The target is an archaeal SWIM-type domain-containing protein.

Target sequence: MVESTQKLDEVVELIKLKQKLDAKELESYRKIFGERLDKAIESVKKKRVKKYVFKPSGIVRWIVVGKHKEHIILPEIRFCTCEDSFRQMLDGKRPLCYHLIAQKIAEAIGKYEVIEEKDEMYRFLSIDW

Starting minibinder sequence: VTKEDIVDILATKLRQGVSEEEIVRVLRRILAAVSPSFASEDDEDEVEEILPEIRRRYRRRRQ

This is the structural model for those sequences.
């Protein structure tokens, strides 16, 4: 299969430039990413991608709200705490779940919720992250 | 990505039922991703440094 990292960068840059995919582009990239692309686009549209900024520490946590729980994204290393990504990593693969795609799209087009919190709230919020 | 990020996240996964064996395997993947030069025995040195911190954070007395 074509290297998915390069294709991910391509589709994210295309969305960043055009703010959306036309129908032909969407069909083409869906053949590579499957339903994950659709789920990612929907997640961005529904504002399920969140950037928590904790103060005064400056800690940032990217969170994508899933069906049953929220998931931490570390975009610098393409890491997500969801079960699908953990299973992929345990199988020796570089993970790509729809949460990871959603975070990259949301960041590229500026479509995410920013939540500022005090550092002392981190331990309560992070219990289930 | 910081060492504290890694410890915090993986200790939480331990509490959620991920085995320590799986944590070590995921930790190796994270370390390799943080530094491409970590595809050597140096990764094992960092695993040995970080894993005890993960365990300590997991064992936090709270019952």
């Amino acid at each position: 299969m074509v290297e998915s990292t390069q294709k991910l960068d391509e589709v994210v840059e295309l969305i960043k430039l055009k703010q959306k995919l036309d129908a032909k582009e969407l069909e083409s990239y869906r053949k590579i990413f499957g339903e994950r692309l659709d789920k990612a686009i929907e997640s961005v549209k529904k504002k399920r991608v969140k950037k928590y900024v904790f103060k005064p520490s400056g800690i940032v946590r990217w969170i994508v709200v899933g069906k049953h729980k929220e998931h931490i994204i570390l975009p610098e290393i393409r890491f997500c705490t969801c079960e699908d990504s953990f299973r992929q990593m345990l199988d020796g693969k570089r993970p790509l779940c729809y949460h990871l795609i959603a975070q990259k799209i949301a960041e590229a087009i500026g479509k995410y919720e920013v939540i500022e919190e005090k550092d002392e709230m981190y331990r309560f919020l992070s219990i289930d992250w | 990505v910081t060492k504290e990020d890694i410890v915090d996240i993986l200790a939480t996964k331990l509490r959620q039922g991920v085995s320590e064996e799986e944590i070590v395997r995921v930790l190796r993947r994270i370390l390799a991703a943080v530094s491409p030069s970590f595809a050597s025995e140096d990764d094992e040195d960092e695993v040995e440094e970080i894993l005890p911190e993960i365990r300590r954070r997991y064992r936090r007395r709270r019952q």

All structures and binding effects described here are computational predictions, not measurements.

## K13R

In binder helix 1, Lys13 hydrogen-bonds to the backbone of target Thr81 and lies against Phe86, near the like-charged Lys69. With the starting design as the baseline, K13R lowers predicted affinity. Arginine keeps these contacts and adds a salt bridge to target Glu83, so the contacts don't explain the loss.

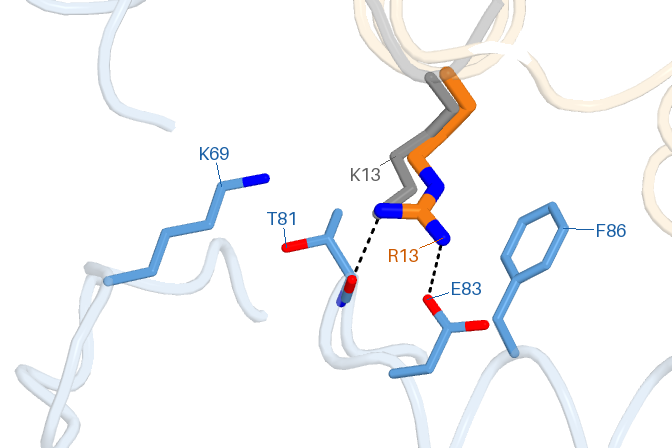
K13R, with the old side chain gray, the new one orange, and target Lys69, Thr81, Glu83 and Phe86 blue. Only one of the repeated predictions is pictured each time, with dashes for its possible hydrogen bonds; the text goes by what most predictions agree on, which may be fewer bonds.

## V26G

Binder Val26, in helix 2, rests against target Phe86, Met89 and Leu90. For the V26G variant, we'd expect stronger binding than the baseline's. Glycine only grazes Met89 and Leu90, but binder Leu10 and Val18 now reach Phe86, and Lys13 sits against target Thr81, clear of Lys69. Removing the side chain may let the surrounding residues settle closer. This candidate becomes the baseline.

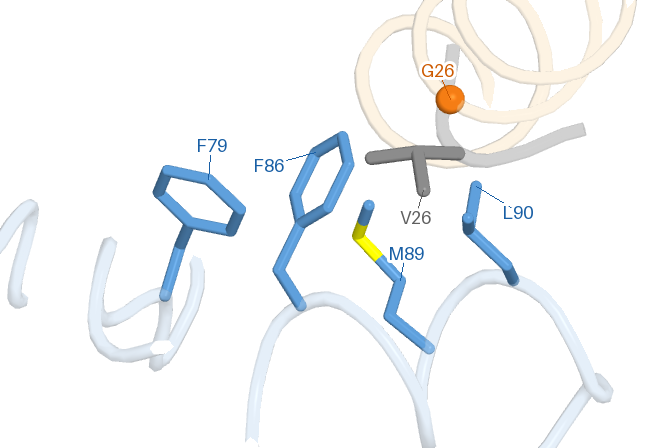
V26G beside target Phe79, Phe86, Met89 and Leu90.

## K13P and E22L

Binder Lys13 contacts target Thr81 and Phe86, while Glu22, in helix 2, pairs with target Arg87 and touches Leu90. Following K13P and E22L, the binder is predicted to bind far less tightly. The Phe86 and Leu90 contacts survive, but the Thr81 hydrogen bond and Arg87 salt bridge disappear. Proline may also distort helix 1, though the two substitutions' effects can't be separated.

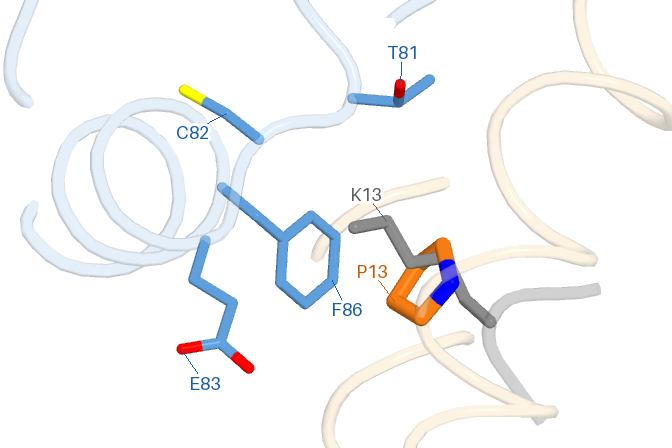
K13P beside target Thr81, Cys82, Glu83 and Phe86.

## I9V

Binder Ile9, in helix 1, meets a hydrophobic patch of target Ile72, Leu74 and Phe79. I9V keeps predicted affinity about at baseline. Valine retains these partners and adds Thr81, suggesting that a slightly smaller branched side chain serves equally well. The baseline keeps Ile9.

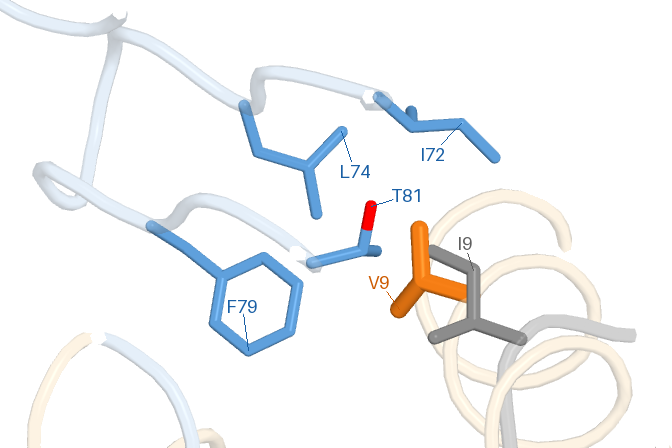
I9V beside target Ile72, Leu74, Phe79 and Thr81.

## R29N

Binder Arg29, in helix 2, lies along target Met89 and hydrogen-bonds to its backbone. For R29N, we'd expect weaker binding than the baseline's. Asparagine preserves both interactions, but binder Ile9 and Ile30 lose target Phe79. The shorter side chain may shift how the helices sit.

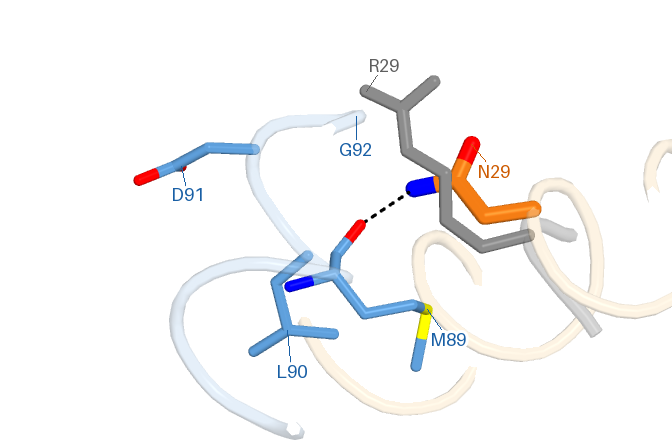
R29N beside target Met89, Leu90, Asp91 and Gly92.

## V1D

At the binder's N-terminus, Val1 nestles against target Leu74, Glu76 and Ile77. Following V1D, the binder is predicted to bind much less tightly. Aspartate makes no lasting contact, and binder Ala33 loses Ile77. A negative charge probably suits neither the hydrophobic surface nor the neighboring Glu76.

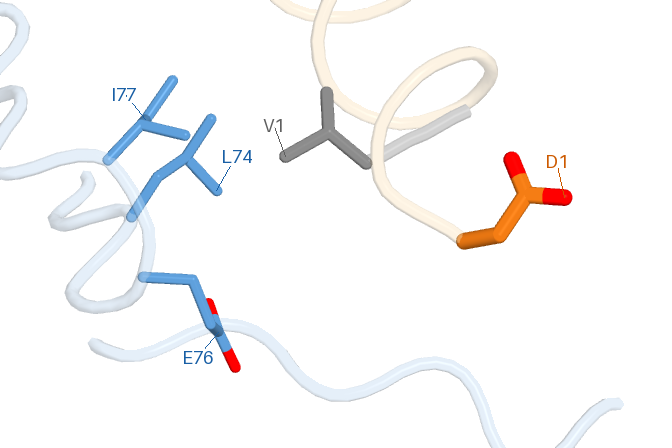
V1D beside target Leu74, Glu76 and Ile77.

## R29F

Binder Arg29 touches both the side chain and backbone of target Met89. R29F sharply lowers predicted affinity. The ring reaches target Phe79, Met89, Arg94 and Pro95, but the hydrogen bond goes, as does binder Glu22's salt bridge to Arg87. Taken with R29N, this suggests that the site favors arginine's combination of reach and a polar tip.

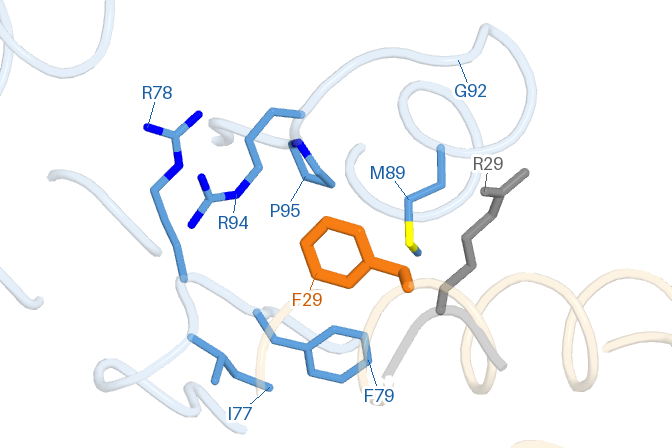
R29F beside target Phe79, Met89, Arg94 and Pro95.

## E22P

Binder Glu22 forms a salt bridge with target Arg87 and leans on Leu90. With E22P, we'd expect binding to be weaker than the baseline's. Proline only brushes target Phe86 and Leu90, and binder Val18 loses Phe86. The missing charge pair is a likely cause, perhaps along with a stiffened backbone.

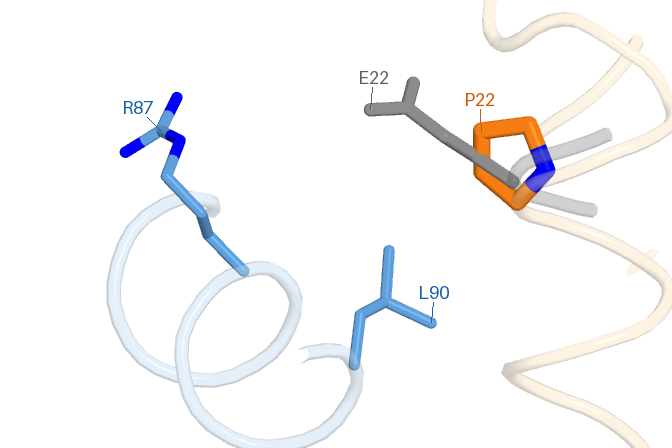
E22P beside target Arg87 and Leu90.

## V1L and Q16I

Binder Val1 contacts target Leu74, Glu76 and Ile77, while Gln16, in helix 1, skims target Lys69 and Trp129. Following V1L and Q16I, the binder should bind less tightly, by prediction. Leu1 keeps Leu74 and Ile77 and hydrogen-bonds to Glu76 through its own backbone, whereas Ile16 finds no stable partner. Binder Ile9 and Ile30 lose target Phe79, and Val34 loses Ile77. This loosened packing may explain the result, and either substitution could be responsible.

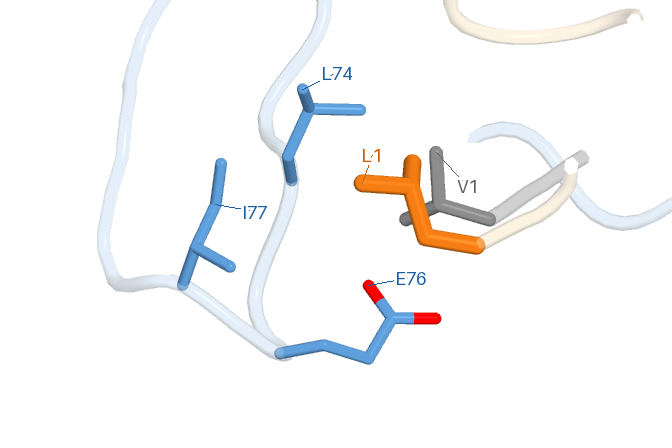
V1L beside target Leu74, Glu76 and Ile77.

## I9Q

Binder Ile9 covers target Ile72, Leu74 and Phe79. I9Q greatly lowers predicted affinity. The binder can no longer be placed reliably on the target, so its contacts are unknown. Burying a polar amide against this hydrophobic patch is probably costly.

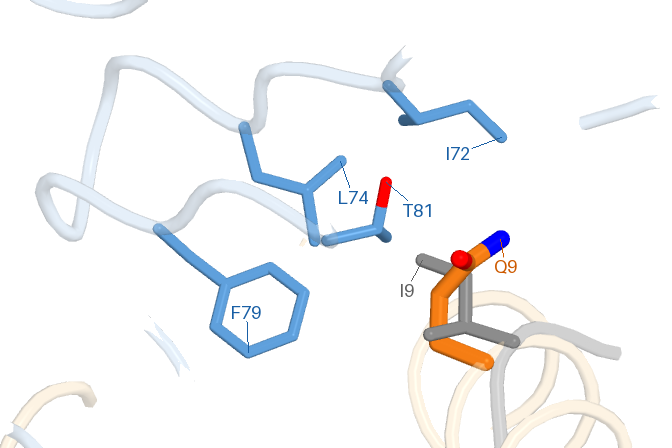
I9Q with target Ile72, Leu74, Phe79 and Thr81.

## I9M

This candidate also replaces binder Ile9, over target Ile72, Leu74 and Phe79. For I9M, we'd expect far weaker binding than the baseline's. Methionine keeps Leu74 and Phe79 and extends to Cys80 and Thr81, but leaves Ile72. Since valine is tolerated, the site seems to need a compact, beta-branched shape as well as hydrophobicity.

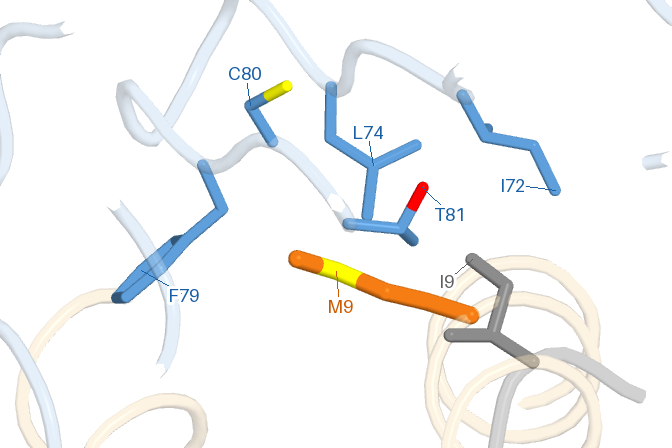
I9M beside target Ile72, Leu74, Phe79, Cys80 and Thr81.

## R61F

The binder's Arg61, in helix 3, makes only glancing contact with target Arg123, Ser126 and Ile127. Following R61F, the binder is predicted to bind about as tightly as the baseline. Phenylalanine forms no persistent contact, so this position probably contributes little. The substitution is not carried forward.

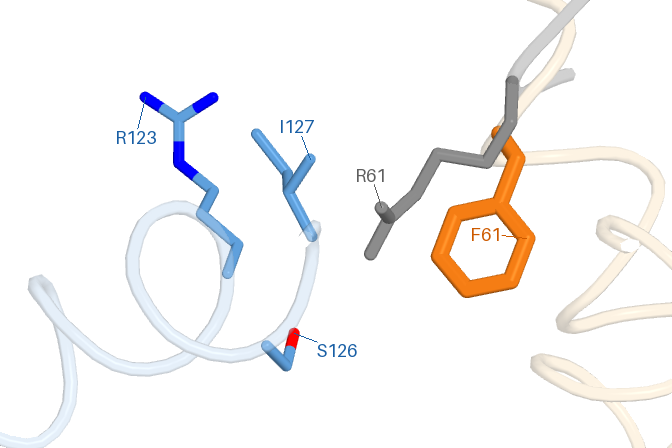
Binder R61F with target Arg123, Ser126 and Ile127.

## R61K

Here the same binder arginine, at the fringe of target Arg123, Ser126 and Ile127, becomes lysine. R61K leaves predicted affinity near baseline. Lysine just grazes Arg123 and Ser126, again suggesting a peripheral position. The baseline keeps its arginine.

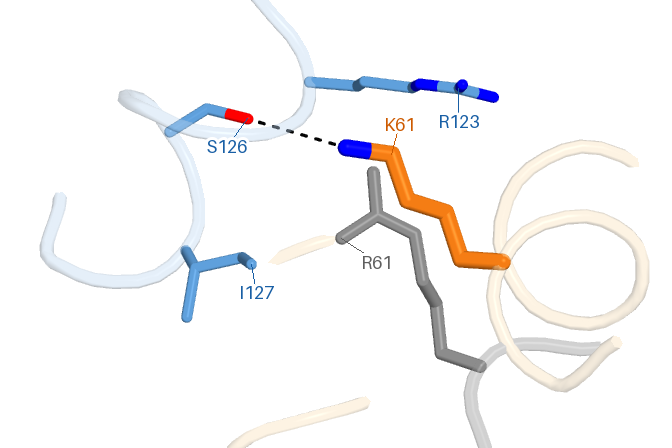
Binder R61K with target Arg123, Ser126 and Ile127.

## D5N and L10I

In binder helix 1, Asp5 forms a salt bridge with the target's Arg61, and Leu10 touches target Phe86. For the variant with D5N and L10I, we'd expect much weaker binding than the baseline's. No dependable bound arrangement emerges. Neutralizing the aspartate would remove a charge pair, and isoleucine might fit poorly against Phe86, but neither substitution is tried alone.

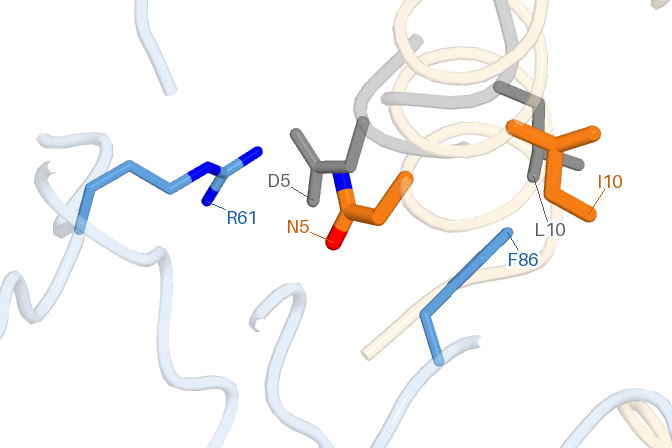
D5N and L10I with target Arg61 and Phe86.

## K13F

Binder Lys13 lies against target Thr81 and Phe86 and hydrogen-bonds to the Thr81 backbone. Following K13F, the binder is predicted to bind far less tightly. The ring touches target Phe79, Thr81 and Phe86 but cannot supply the hydrogen bond. Because arginine keeps that bond and still falls short, lysine's slender shape may matter too.

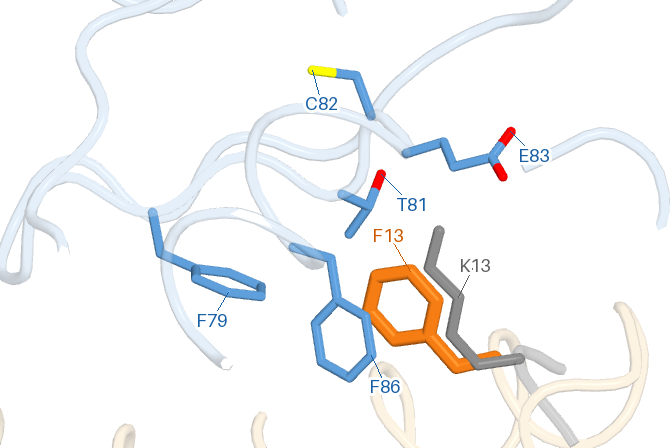
K13F beside target Phe79, Thr81, Cys82, Glu83 and Phe86.

## Q16D and I30L

Binder Gln16 is in marginal contact with target Lys69 and Trp129, and Ile30, in helix 2, rests on target Phe79 and Met89. Together, Q16D and I30L raise predicted affinity. Asp16 forms a salt bridge with Lys69, while Leu30 keeps isoleucine's partners. Binder Arg15 gains a hydrogen bond to the backbone of target Ser126, though it also nears the like-charged Lys69, and Ile9 trades target Phe79 for Thr81. The new charge pair is a plausible contributor, but neither substitution is isolated. Both enter the baseline.

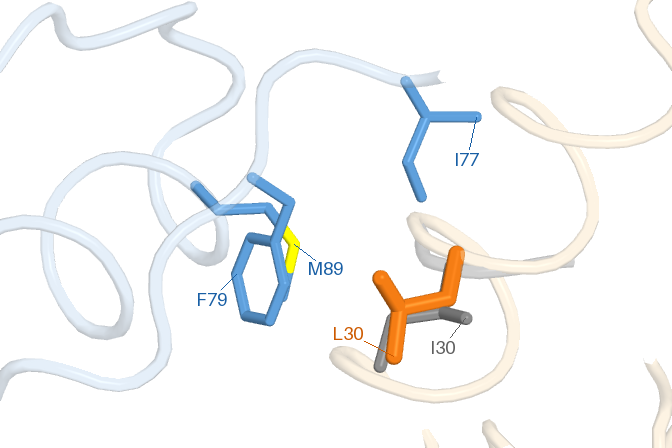
I30L beside target Ile77, Phe79 and Met89.

## S37E

Binder Ser37 sits in a loop, without consistent target contact. For S37E, we'd expect binding on par with the baseline's. Glutamate doesn't engage the target either, which probably explains the indifference. The baseline keeps Ser37.

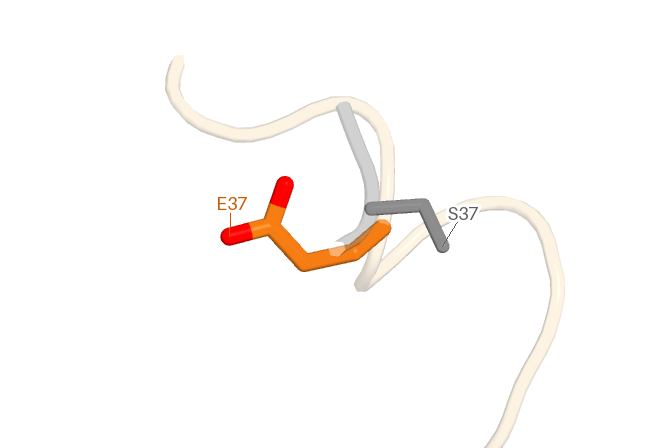
S37E, with no target residue near enough to draw.

## L30M

Binder Leu30 lies against target Phe79 and Met89. Following L30M, the binder is predicted to bind about as tightly as the baseline. Methionine holds the same partners, and binder Ile9 regains Phe79. This spot appears to accept differently shaped hydrophobic side chains. The baseline keeps Leu30.

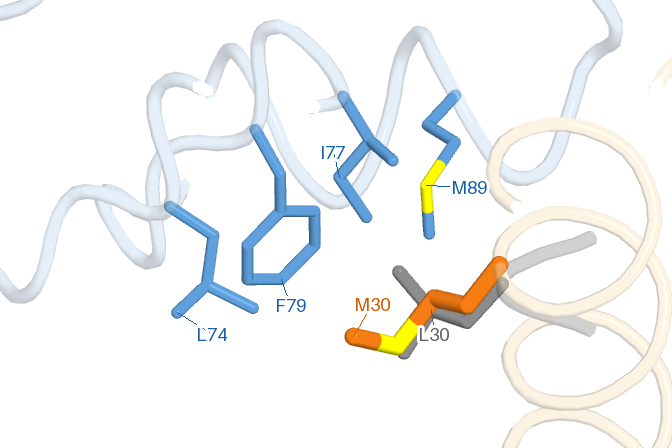
L30M beside target Leu74, Ile77, Phe79 and Met89.

## What the target wants

The best design carries V26G, Q16D and I30L. It is predicted to bind far more strongly than the starting design, with a confidently modelled interface.

Final sequence: VTKEDIVDILATKLRDGVSEEEIVRGLRRLLAAVSPSFASEDDEDEVEEILPEIRRRYRRRRQ

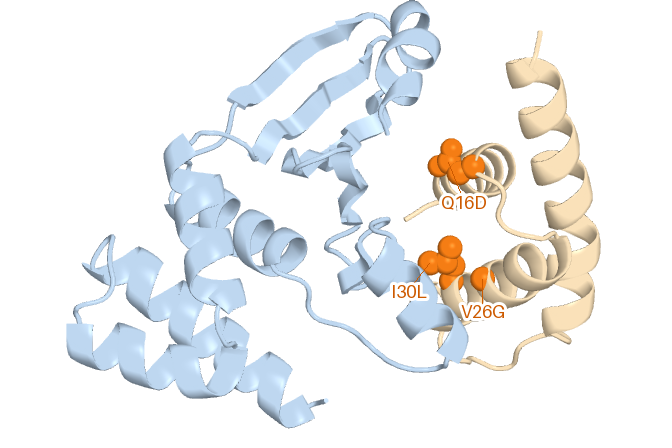
The final complex, with the target pale blue, the binder pale orange, and side chains that differ from the start as orange spheres.

The predictions favor a binder whose first two helices cover the target's hydrophobic surface with well-fitted side chains. Binder position 9 needs a compact branched residue, isoleucine or valine, over target Ile72 and Leu74. Valine suits position 1, sharing target Ile77 with binder Ala33 and Val34. Leucine or methionine serves at position 30, against target Phe79 and Met89. Glycine is preferred to valine at position 26, apparently letting binder Leu10 and Val18 reach target Phe86.

Around this core, the predictions favor binder Lys13 and Arg29, which hydrogen-bond to the backbones of target Thr81 and Met89. Acidic binder residues face the target's basic ones: Asp5 and Asp8 pair with Arg61, Asp16 with Lys69, and Glu22 with Arg87. The individual worth of these salt bridges is less certain, since the substitutions that make or break them change other things too.

The predictions argue against aspartate at binder position 1, polar or long unbranched side chains at 9, aromatic rings at 13 or 29, and proline at 22. Even arginine at 13 and asparagine at 29 fall short, so keeping or adding contacts is no guarantee of improvement. Binder positions 37 and 61 lie outside the main interface and tolerate the substitutions tried.